The surface this nanobody covers on its target, a bacterial acyl dehydratase, takes in a strand, the helix beside it, and loops at both ends of the chain.

Target sequence: MPPPVTRAMLALYAGASGDHNPIHIDSDAAVAAGLEDVIAHGMLSMAFLGRMLTARVPVEDLVSFRVTFRAPTPVHARPRCTARVVSVDPPADGSDGPRTARLDLTVRLEDGPVTVRGEAVVRLRDTGAVPAPPH

Starting nanobody: QVQLVQSGGGLVQAGGSLRLSCAASVRISSNVRMGWYRQAPGKQRELVADIIGEIFELYADSGKGRFTISRDNAKNTVYLQMNRLKPEDTAVYYCHALDTLGGKINAWGQGTQVTVSS

A model of the two together, with the target as the first chain:
């Protein structure tokens, strides 16, 4: 089960980002603004996708990364991050340079909507094909 | 050394479903990348899907939305649900666990044959 977005996580992110809008921190303020409770910063959801990518490739190989916010992420929501390889492009002109992968990215809340869509291009520095299993 | 034990393969008609399982012999940290690769005869082994923790999923294009990876950290098990199988999905499927940060895990399962007949 994905871990929830917690109030502590939101408060720590507000401090780290400098975005102190009370709709992210203070549930009374969020309710006064017409929300059921506090919501995550949009950039926190982008950070989840960034973490997913850099857990697999070094940051220097993240050629591009962009997102579109689709829905808010309420406190206690359980986000799930998915990357889908949509293409792998060889180096131009047959050079020995690294291939790149274009990825479609989503953040979806468990039992809820897609909150973020995105796209990334990563350089593949794989040292070759996946090796055969040891015998 | 970590051992990965696979199950769930076999013969299925096109359009059918299979669920592959891969259980680790010891507790594996949630930050370990676990996943599924496949190798068809005469082809290089290719990534199918992997997952970090229970929330960071990556899918290769070859499954075309028909496959779902999941992980149960309490059971040390990763699953691949394969739906609407096609003859092109026929391959040996291998589970893989990789941790390059905190531990020295780079382990492969024994492989399980998936055969999809038309």
């Amino acid at each position: 089960m994905p871990p929830p977005v917690t109030r502590a996580m939101l408060a720590l992110y507000a401090g780290a980002s400098g975005d102190h809008n009370p709709i992210h921190i203070d549930s009374d303020a969020a309710v006064a603004a017409g929300l059921e409770d506090v919501i995550a910063h949009g950039m926190l959801s982008m950070a989840f996708l960034g973490r997913m990518l850099t857990a697999r490739v070094p940051v220097e190989d993240l050629v591009s990364f962009r997102v579109t916010f689709r829905a808010p992420t309420p406190v206690h929501a359980r986000p799930r991050c998915t990357a889908r390889v949509v293409s792998v492009d060889p180096p131009a002109d047959g050079s020995d340079g690294p291939r790149t992968a274009r990825l479609d990215l989503t953040v979806r809340l468990e039992d809820g909507p897609v909150t973020v869509r995105g796209e990334a291009v990563v350089r593949l520095r794989d040292t070759g094909a996946v090796p055969a299993p040891p015998h | 050394q970590v051992q990965l034990v696979q199950s769930g393969g076999g013969l299925v008609q096109a359009g059918g479903s299979l669920r592959l399982s891969c259980a680790a012999s010891v507790r594996i940290s949630s930050n370990v990348r676990m996943g599924w690769y496949r190798q068809a005869p005469g082809k290089q082994r290719e990534l199918v899907a992997d997952i970090i923790g229970e929330i960071f999923e990556l899918y290769a294009d070859s499954g075309k939305g028909r496959f779902t990876i999941s992980r149960d950290n309490a059971k040390n098990t990763v699953y691949l649900q394969m739906n609407r199988l096609k003859p092109e999905d026929t391959a040996v499927y291998y589970c893989h666990a990789l941790d390059t940060l905190g531990g020295k895990i780079n382990a492969w399962g024994q492989g399980t044959q998936v055969t999809v007949s038309s």

Every structure and binding effect here is computed, not measured. Residues are numbered sequentially along each chain, not by an antibody scheme. All mutations are in the nanobody, and each step is compared with the baseline, the best design so far.

## Step 1: positions 50 and 52

In the nanobody's CDR2 loop, Asp50 forms a salt bridge with target Arg56, and Ile52 rests against the target helix at Ala55 and Arg56. Should I expect Asp50→Ala with Ile52→Phe to boost binding?

Result: No, expect a steep decline, with no reliable binding mode modelled. The lost charge pair or the added aromatic bulk could be responsible.

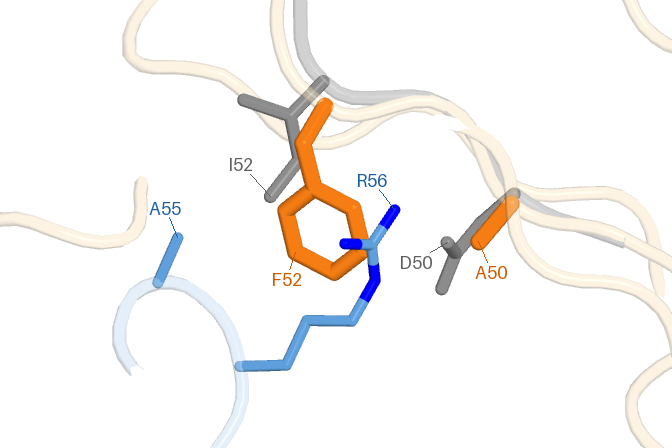
Ile52→Phe and Asp50→Ala, overlaid on the baseline pose near target Ala55 and Arg56, with old side chains gray, new ones orange and target residues blue. Dashes in these pictures mark polar contacts in a single prediction; the description keeps to bonds found in a majority of the models.

## Step 2: positions 56 and 59

Phe56 in CDR2 nestles against target Arg51, Met52 and Cys81, and its backbone hydrogen-bonds to target Arg56. Tyr59 touches target Thr82 and pairs backbones with Ala83 and Val85. How would Phe56→Asp with Tyr59→Phe affect complex formation?

Result: Complex formation is predicted to be strongly disfavoured, and the nanobody's placement becomes uncertain. A charged aspartate probably suits this largely nonpolar contact poorly, though the missing tyrosine hydroxyl may also matter.

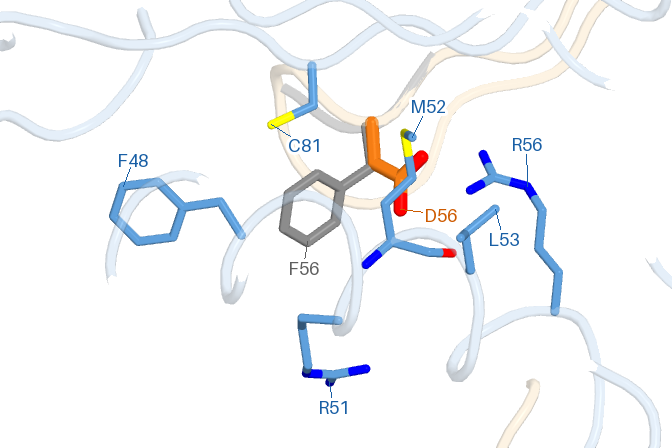
Phe56→Asp, overlaid on the baseline pose near target Arg51, Met52 and Cys81.

## Step 3: positions 56 and 59 again

Phe56 lies between the target's helix and strand, and Tyr59 beside target Thr82. Does Phe56→Tyr with Tyr59→Phe confer improved recognition?

Result: No, predicted recognition worsens sharply, and no convincing complex emerges. Burying a hydroxyl at position 56 may be costly, but Tyr59→Phe is shared with step 2 and could explain both results.

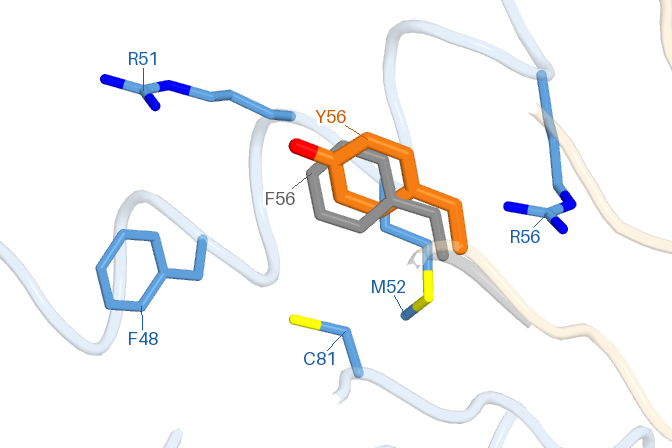
Phe56→Tyr among target Phe48, Arg51, Met52, Arg56 and Cys81.

## Step 4: positions 57 and 59

Glu57 in CDR2 touches and forms a salt bridge with target Arg80, hydrogen-bonds to Thr82, and pairs backbones with Cys81 and Ala83. Tyr59 continues that pairing. Should I expect Glu57→Gln with Tyr59→Ser to boost binding?

Result: No, a large drop is predicted, without a trustworthy binding geometry. Losing a charge and a ring together may leave the backbone pairing too little support.

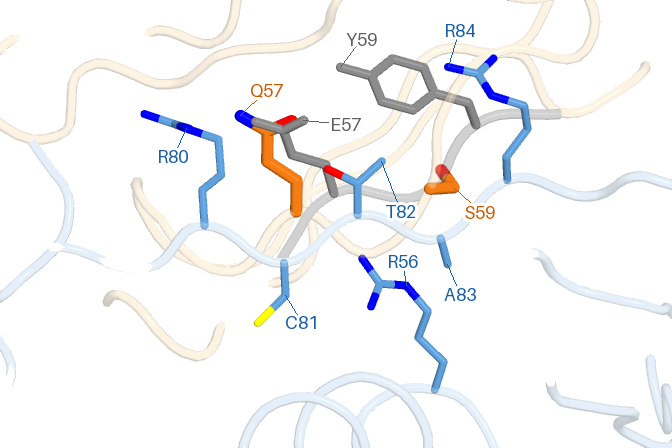
Glu57→Gln and Tyr59→Ser, overlaid on the baseline pose along target Arg80 to Arg84.

## Step 5: position 58

Leu58 in CDR2 leans on target Arg56 and Ala83. What effect do you predict for Leu58→Ala on complex formation?

Result: Complex formation is predicted to be heavily disfavoured, with no dependable pose. In this sequence, shortening the side chain may remove packing that nothing else makes up for.

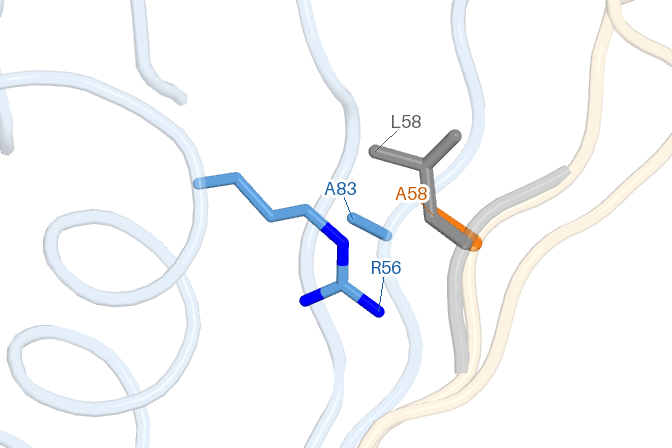
Leu58→Ala, overlaid on the baseline pose beside target Arg56 and Ala83.

## Step 6: positions 50 and 58

Asp50 and Leu58 both meet target Arg56, one by charge and one by packing. Does Asp50→Gln with Leu58→Pro confer improved recognition?

Result: No, modelled recognition is far worse, and the complex is poorly defined. Glutamine cannot form the salt bridge, and proline may distort the stretch that pairs with the target strand. Either could account for the loss.

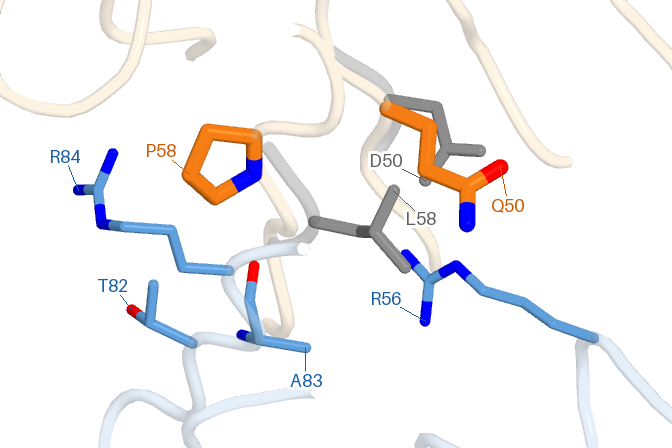
Leu58→Pro and Asp50→Gln, overlaid on the baseline pose near target Arg56 and Ala83.

## Step 7: positions 55 and 101

Ile55 in CDR2 touches target Pro2 and pairs backbones with Cys81. Leu101 in CDR3 has no lasting target contact. Should I expect Ile55→Arg with Leu101→Arg to boost binding?

Result: No, expect about the same binding, so neither mutation is kept. Arg55 retains the pairing, lies against target Pro2 and Arg80, hydrogen-bonds to the backbones of Pro2 and Pro79, and forms a salt bridge with Glu110. Repulsion from nearby target Arg78 may offset those gains. Arg101 finds no steady partner.

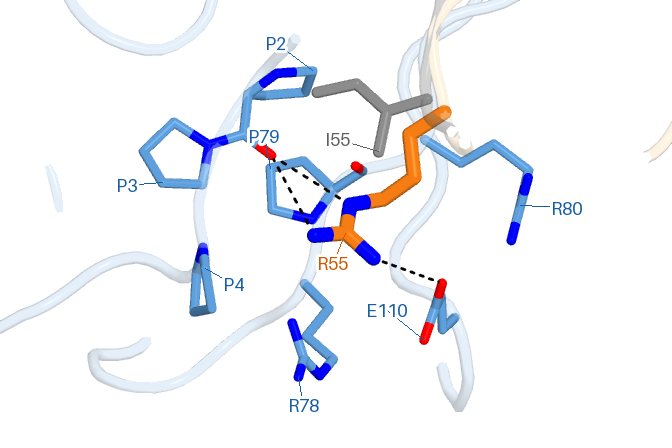
Ile55→Arg near target Pro2, Arg78, Pro79, Arg80 and Glu110.

## Step 8: positions 50 and 57

Asp50 and Glu57 form salt bridges with target Arg56 and Arg80, respectively. How would Asp50→Glu with Glu57→His affect complex formation?

Result: Complex formation is predicted to be greatly disfavoured, with no credible arrangement of the partners. Histidine gives up one negative charge, while the longer glutamate may misplace the other.

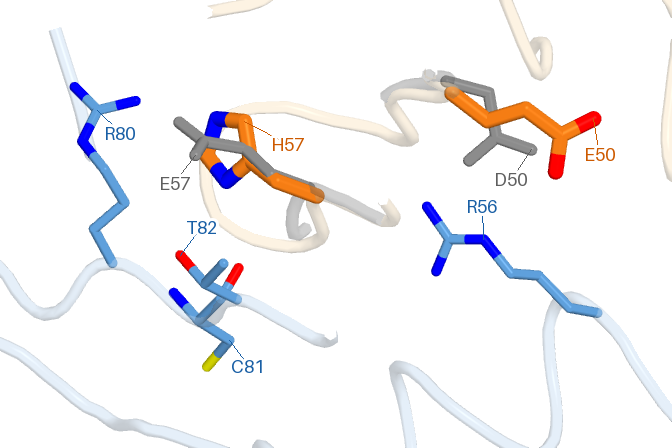
Glu57→His and Asp50→Glu, overlaid on the baseline pose near target Arg56, Arg80 and Thr82.

## Step 9: position 55

Ile55 sits against Pro2 at the target's N-terminus. Does Ile55→Phe confer improved recognition?

Result: No, predicted recognition worsens. Phe55 touches target Pro2 and Arg80 and keeps the backbone pairing with Cys81. No contact is lost that would explain the decline, but a rigid ring may fit awkwardly here.

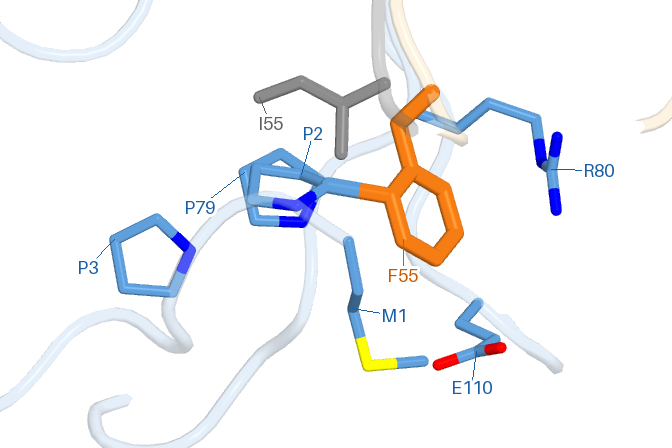
Ile55→Phe near target Pro2, Pro3, Pro79 and Arg80.

## Step 10: positions 33 and 50

Arg33 in CDR1 only grazes target Arg56, the salt-bridge partner of Asp50. Should I expect Arg33→Glu with Asp50→Ile to boost binding?

Result: No, expect a severe decline, with no well-defined pose modelled. An acid at position 33 apparently cannot stand in for Asp50, although either mutation may be harmful in itself.

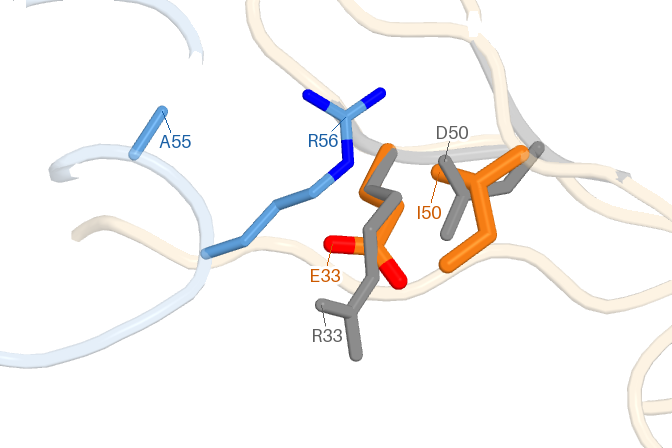
Arg33→Glu and Asp50→Ile, overlaid on the baseline pose beside target Ala55 and Arg56.

## Step 11: positions 55 and 58

Ile55 contacts target Pro2 and Cys81, while Leu58 contacts target Arg56 and Ala83. What would Ile55→Trp with Leu58→Pro do to complex formation?

Result: Complex formation is predicted to be strongly disfavoured, and the binding mode is unresolved. Step 9 casts suspicion on the large ring and step 6 on the proline, so both may contribute.

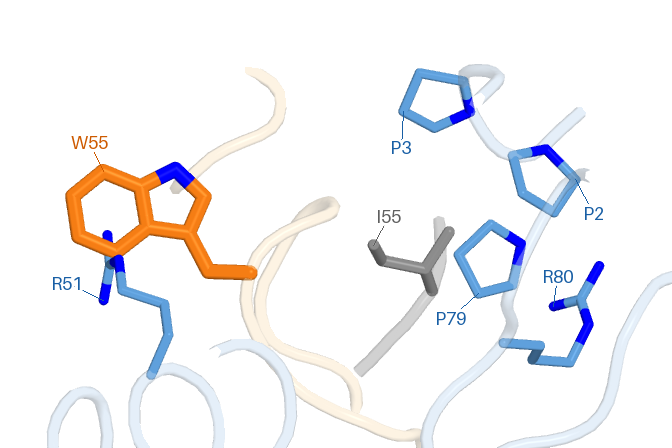
Ile55→Trp, overlaid on the baseline pose near target Pro2, Pro3, Pro79 and Arg80.

## Step 12: positions 54 and 57

Glu54 in CDR2 hydrogen-bonds to the backbone of target Met1 and, through its own backbone, to Arg80. Glu57 makes polar contacts with target Arg80 and Thr82. Does Glu54→Gly with Glu57→Ile confer improved recognition?

Result: No, modelled recognition worsens. Gly54 keeps only the bond to target Arg80. Ile57 preserves the backbone pairing and touches target Arg80 and Thr82, but loses the salt bridge and the hydrogen bond to Thr82. These polar contacts seem helpful, though a pose survives without them.

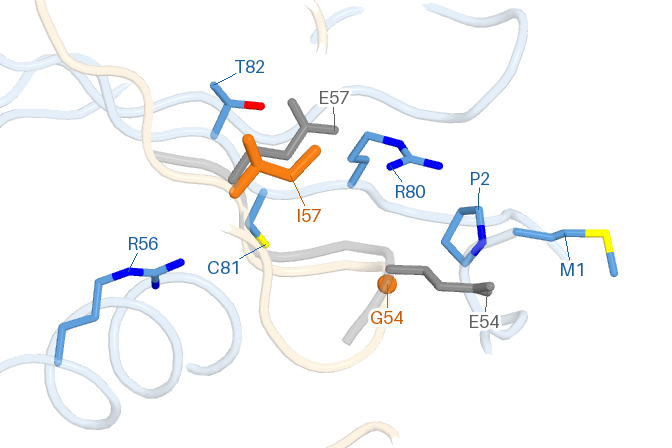
Glu57→Ile and Glu54→Gly near target Met1, Arg80 and Thr82.

## Step 13: positions 51 and 55

Ile51 in CDR2 just brushes target Arg56, and the side chain of Ile55 rests on target Pro2. Should I expect Ile51→Val with Ile55→Met to boost binding?

Result: Yes, a boost is predicted, and both mutations enter the baseline. Met55 reaches target Pro3, Phe48, Pro79 and Cys81 while keeping the backbone pairing. Val51 has no steady target contact. Nanobody Glu54 gains packing against target Met1 but loses its bond to Arg80. Flexible, nonpolar methionine plausibly fills this hydrophobic patch better, though its effect cannot be separated from valine's.

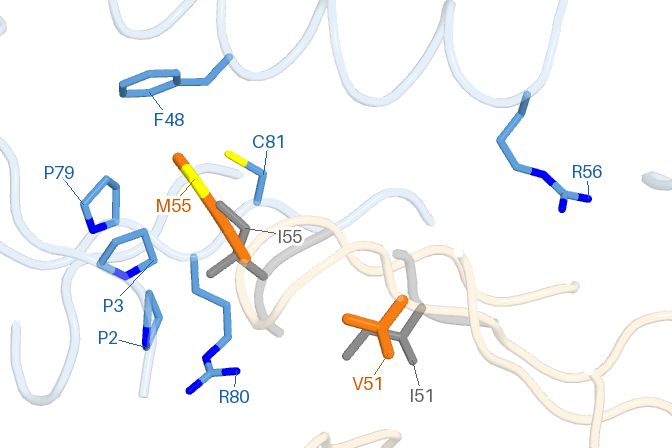
Ile55→Met and Ile51→Val near target Pro3, Phe48, Arg56, Pro79 and Cys81.

## Step 14: position 58 revisited

In the new baseline, Leu58 still leans on target Arg56 and Ala83. How would Leu58→Ala affect complex formation now?

Result: Complex formation is again predicted to be heavily disfavoured, without a reliable pose. Val51 and Met55 apparently do not compensate for the shorter side chain.

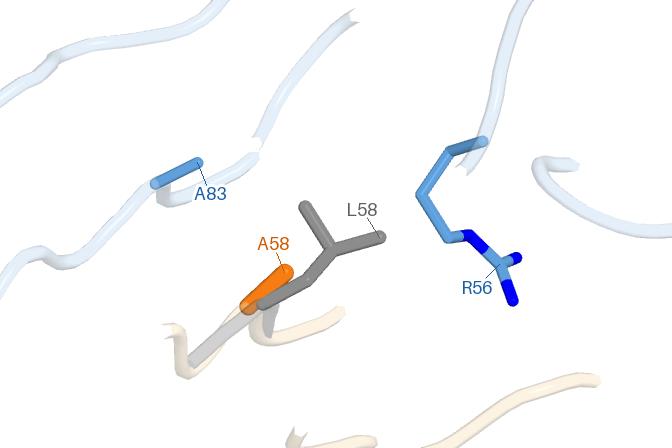
Leu58→Ala, overlaid on the baseline pose next to target Arg56 and Ala83.

## Step 15: positions 58 and 101

Leu58 touches target Arg56 and Ala83, whereas Leu101 has no persistent contact. Does Leu58→Ala with Leu101→Arg confer improved recognition?

Result: Yes, predicted recognition improves, and both mutations are carried forward. Ala58 now meets Pro131 in the target's C-terminal tail. Nanobody Arg33 gains hydrogen bonds to the backbones of target Gly128 and Ala129, and framework Gln44 touches target Pro134. The smaller side chain may make room for the tail. Only Arg101 separates this design from step 14, yet it has no steady target contact, so the contacts do not explain the reversal.

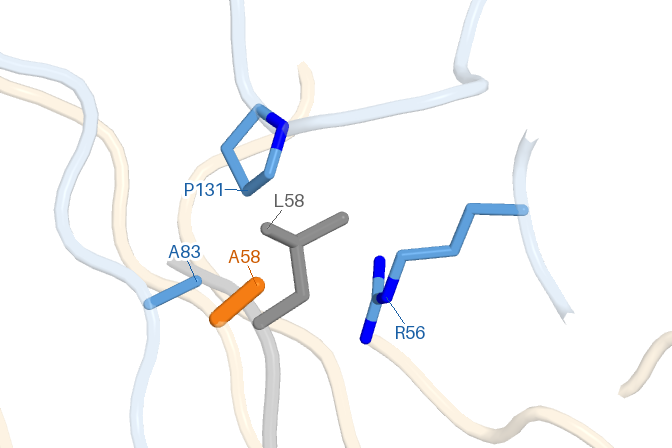
Leu58→Ala with target Arg56, Ala83 and Pro131.

## Step 16: position 33

Arg33 now hydrogen-bonds to the backbones of target Gly128 and Ala129, and sits close to the like charge of target Arg56. Should I expect Arg33→Lys to boost binding?

Result: Yes, a boost is predicted, and Lys33 is kept. It bonds to target Gly128 but not Ala129, and remains near Arg56. Nanobody Phe56 regains its backbone hydrogen bond to target Arg56. The slimmer lysine may let that arginine settle better, though the contacts offer only a partial explanation.

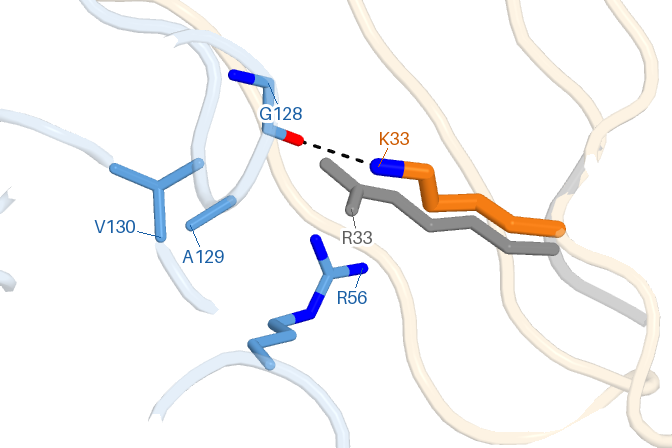
Arg33→Lys near target Arg56, Gly128, Ala129 and Val130.

## The resulting design

The best design overall comes from step 16 and carries Arg33→Lys, Ile51→Val, Ile55→Met, Leu58→Ala and Leu101→Arg. It is predicted to bind far better than the starting nanobody, with a confidently modelled interface.

Final nanobody: QVQLVQSGGGLVQAGGSLRLSCAASVRISSNVKMGWYRQAPGKQRELVADVIGEMFEAYADSGKGRFTISRDNAKNTVYLQMNRLKPEDTAVYYCHALDTRGGKINAWGQGTQVTVSS

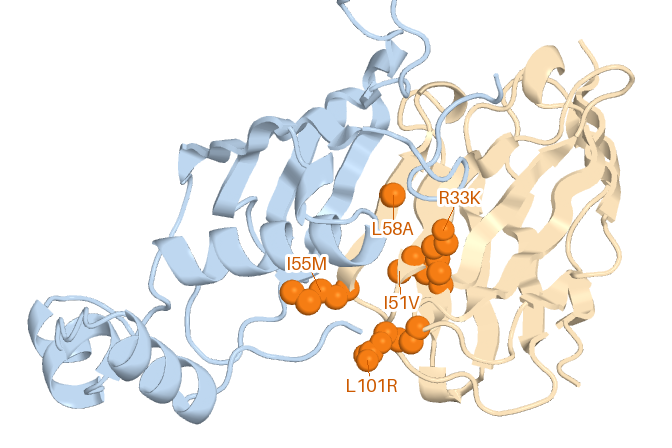
The whole final complex, with the target pale blue, the nanobody pale orange and side chains that differ from the start as orange spheres.

## What this target wants

The predictions favour a CDR2 whose backbone at positions 55, 57 and 59 pairs with target Cys81, Ala83 and Val85. Along it, they favour flexible, nonpolar methionine at 55, phenylalanine at 56 against the target helix, and tyrosine at 59. Asp50 and Glu57 answer target Arg56 and Arg80, while Glu54 holds target Met1. Apart from position 55, the evidence for these choices comes only from paired mutations.

At the target's tail, the predictions favour lysine over arginine at nanobody position 33, and alanine at 58 only in the company of Arg101. They argue against aromatic rings at 55, proline at 58, shortening Leu58 on its own, and combinations that replace Asp50, Phe56, Glu57 or Tyr59.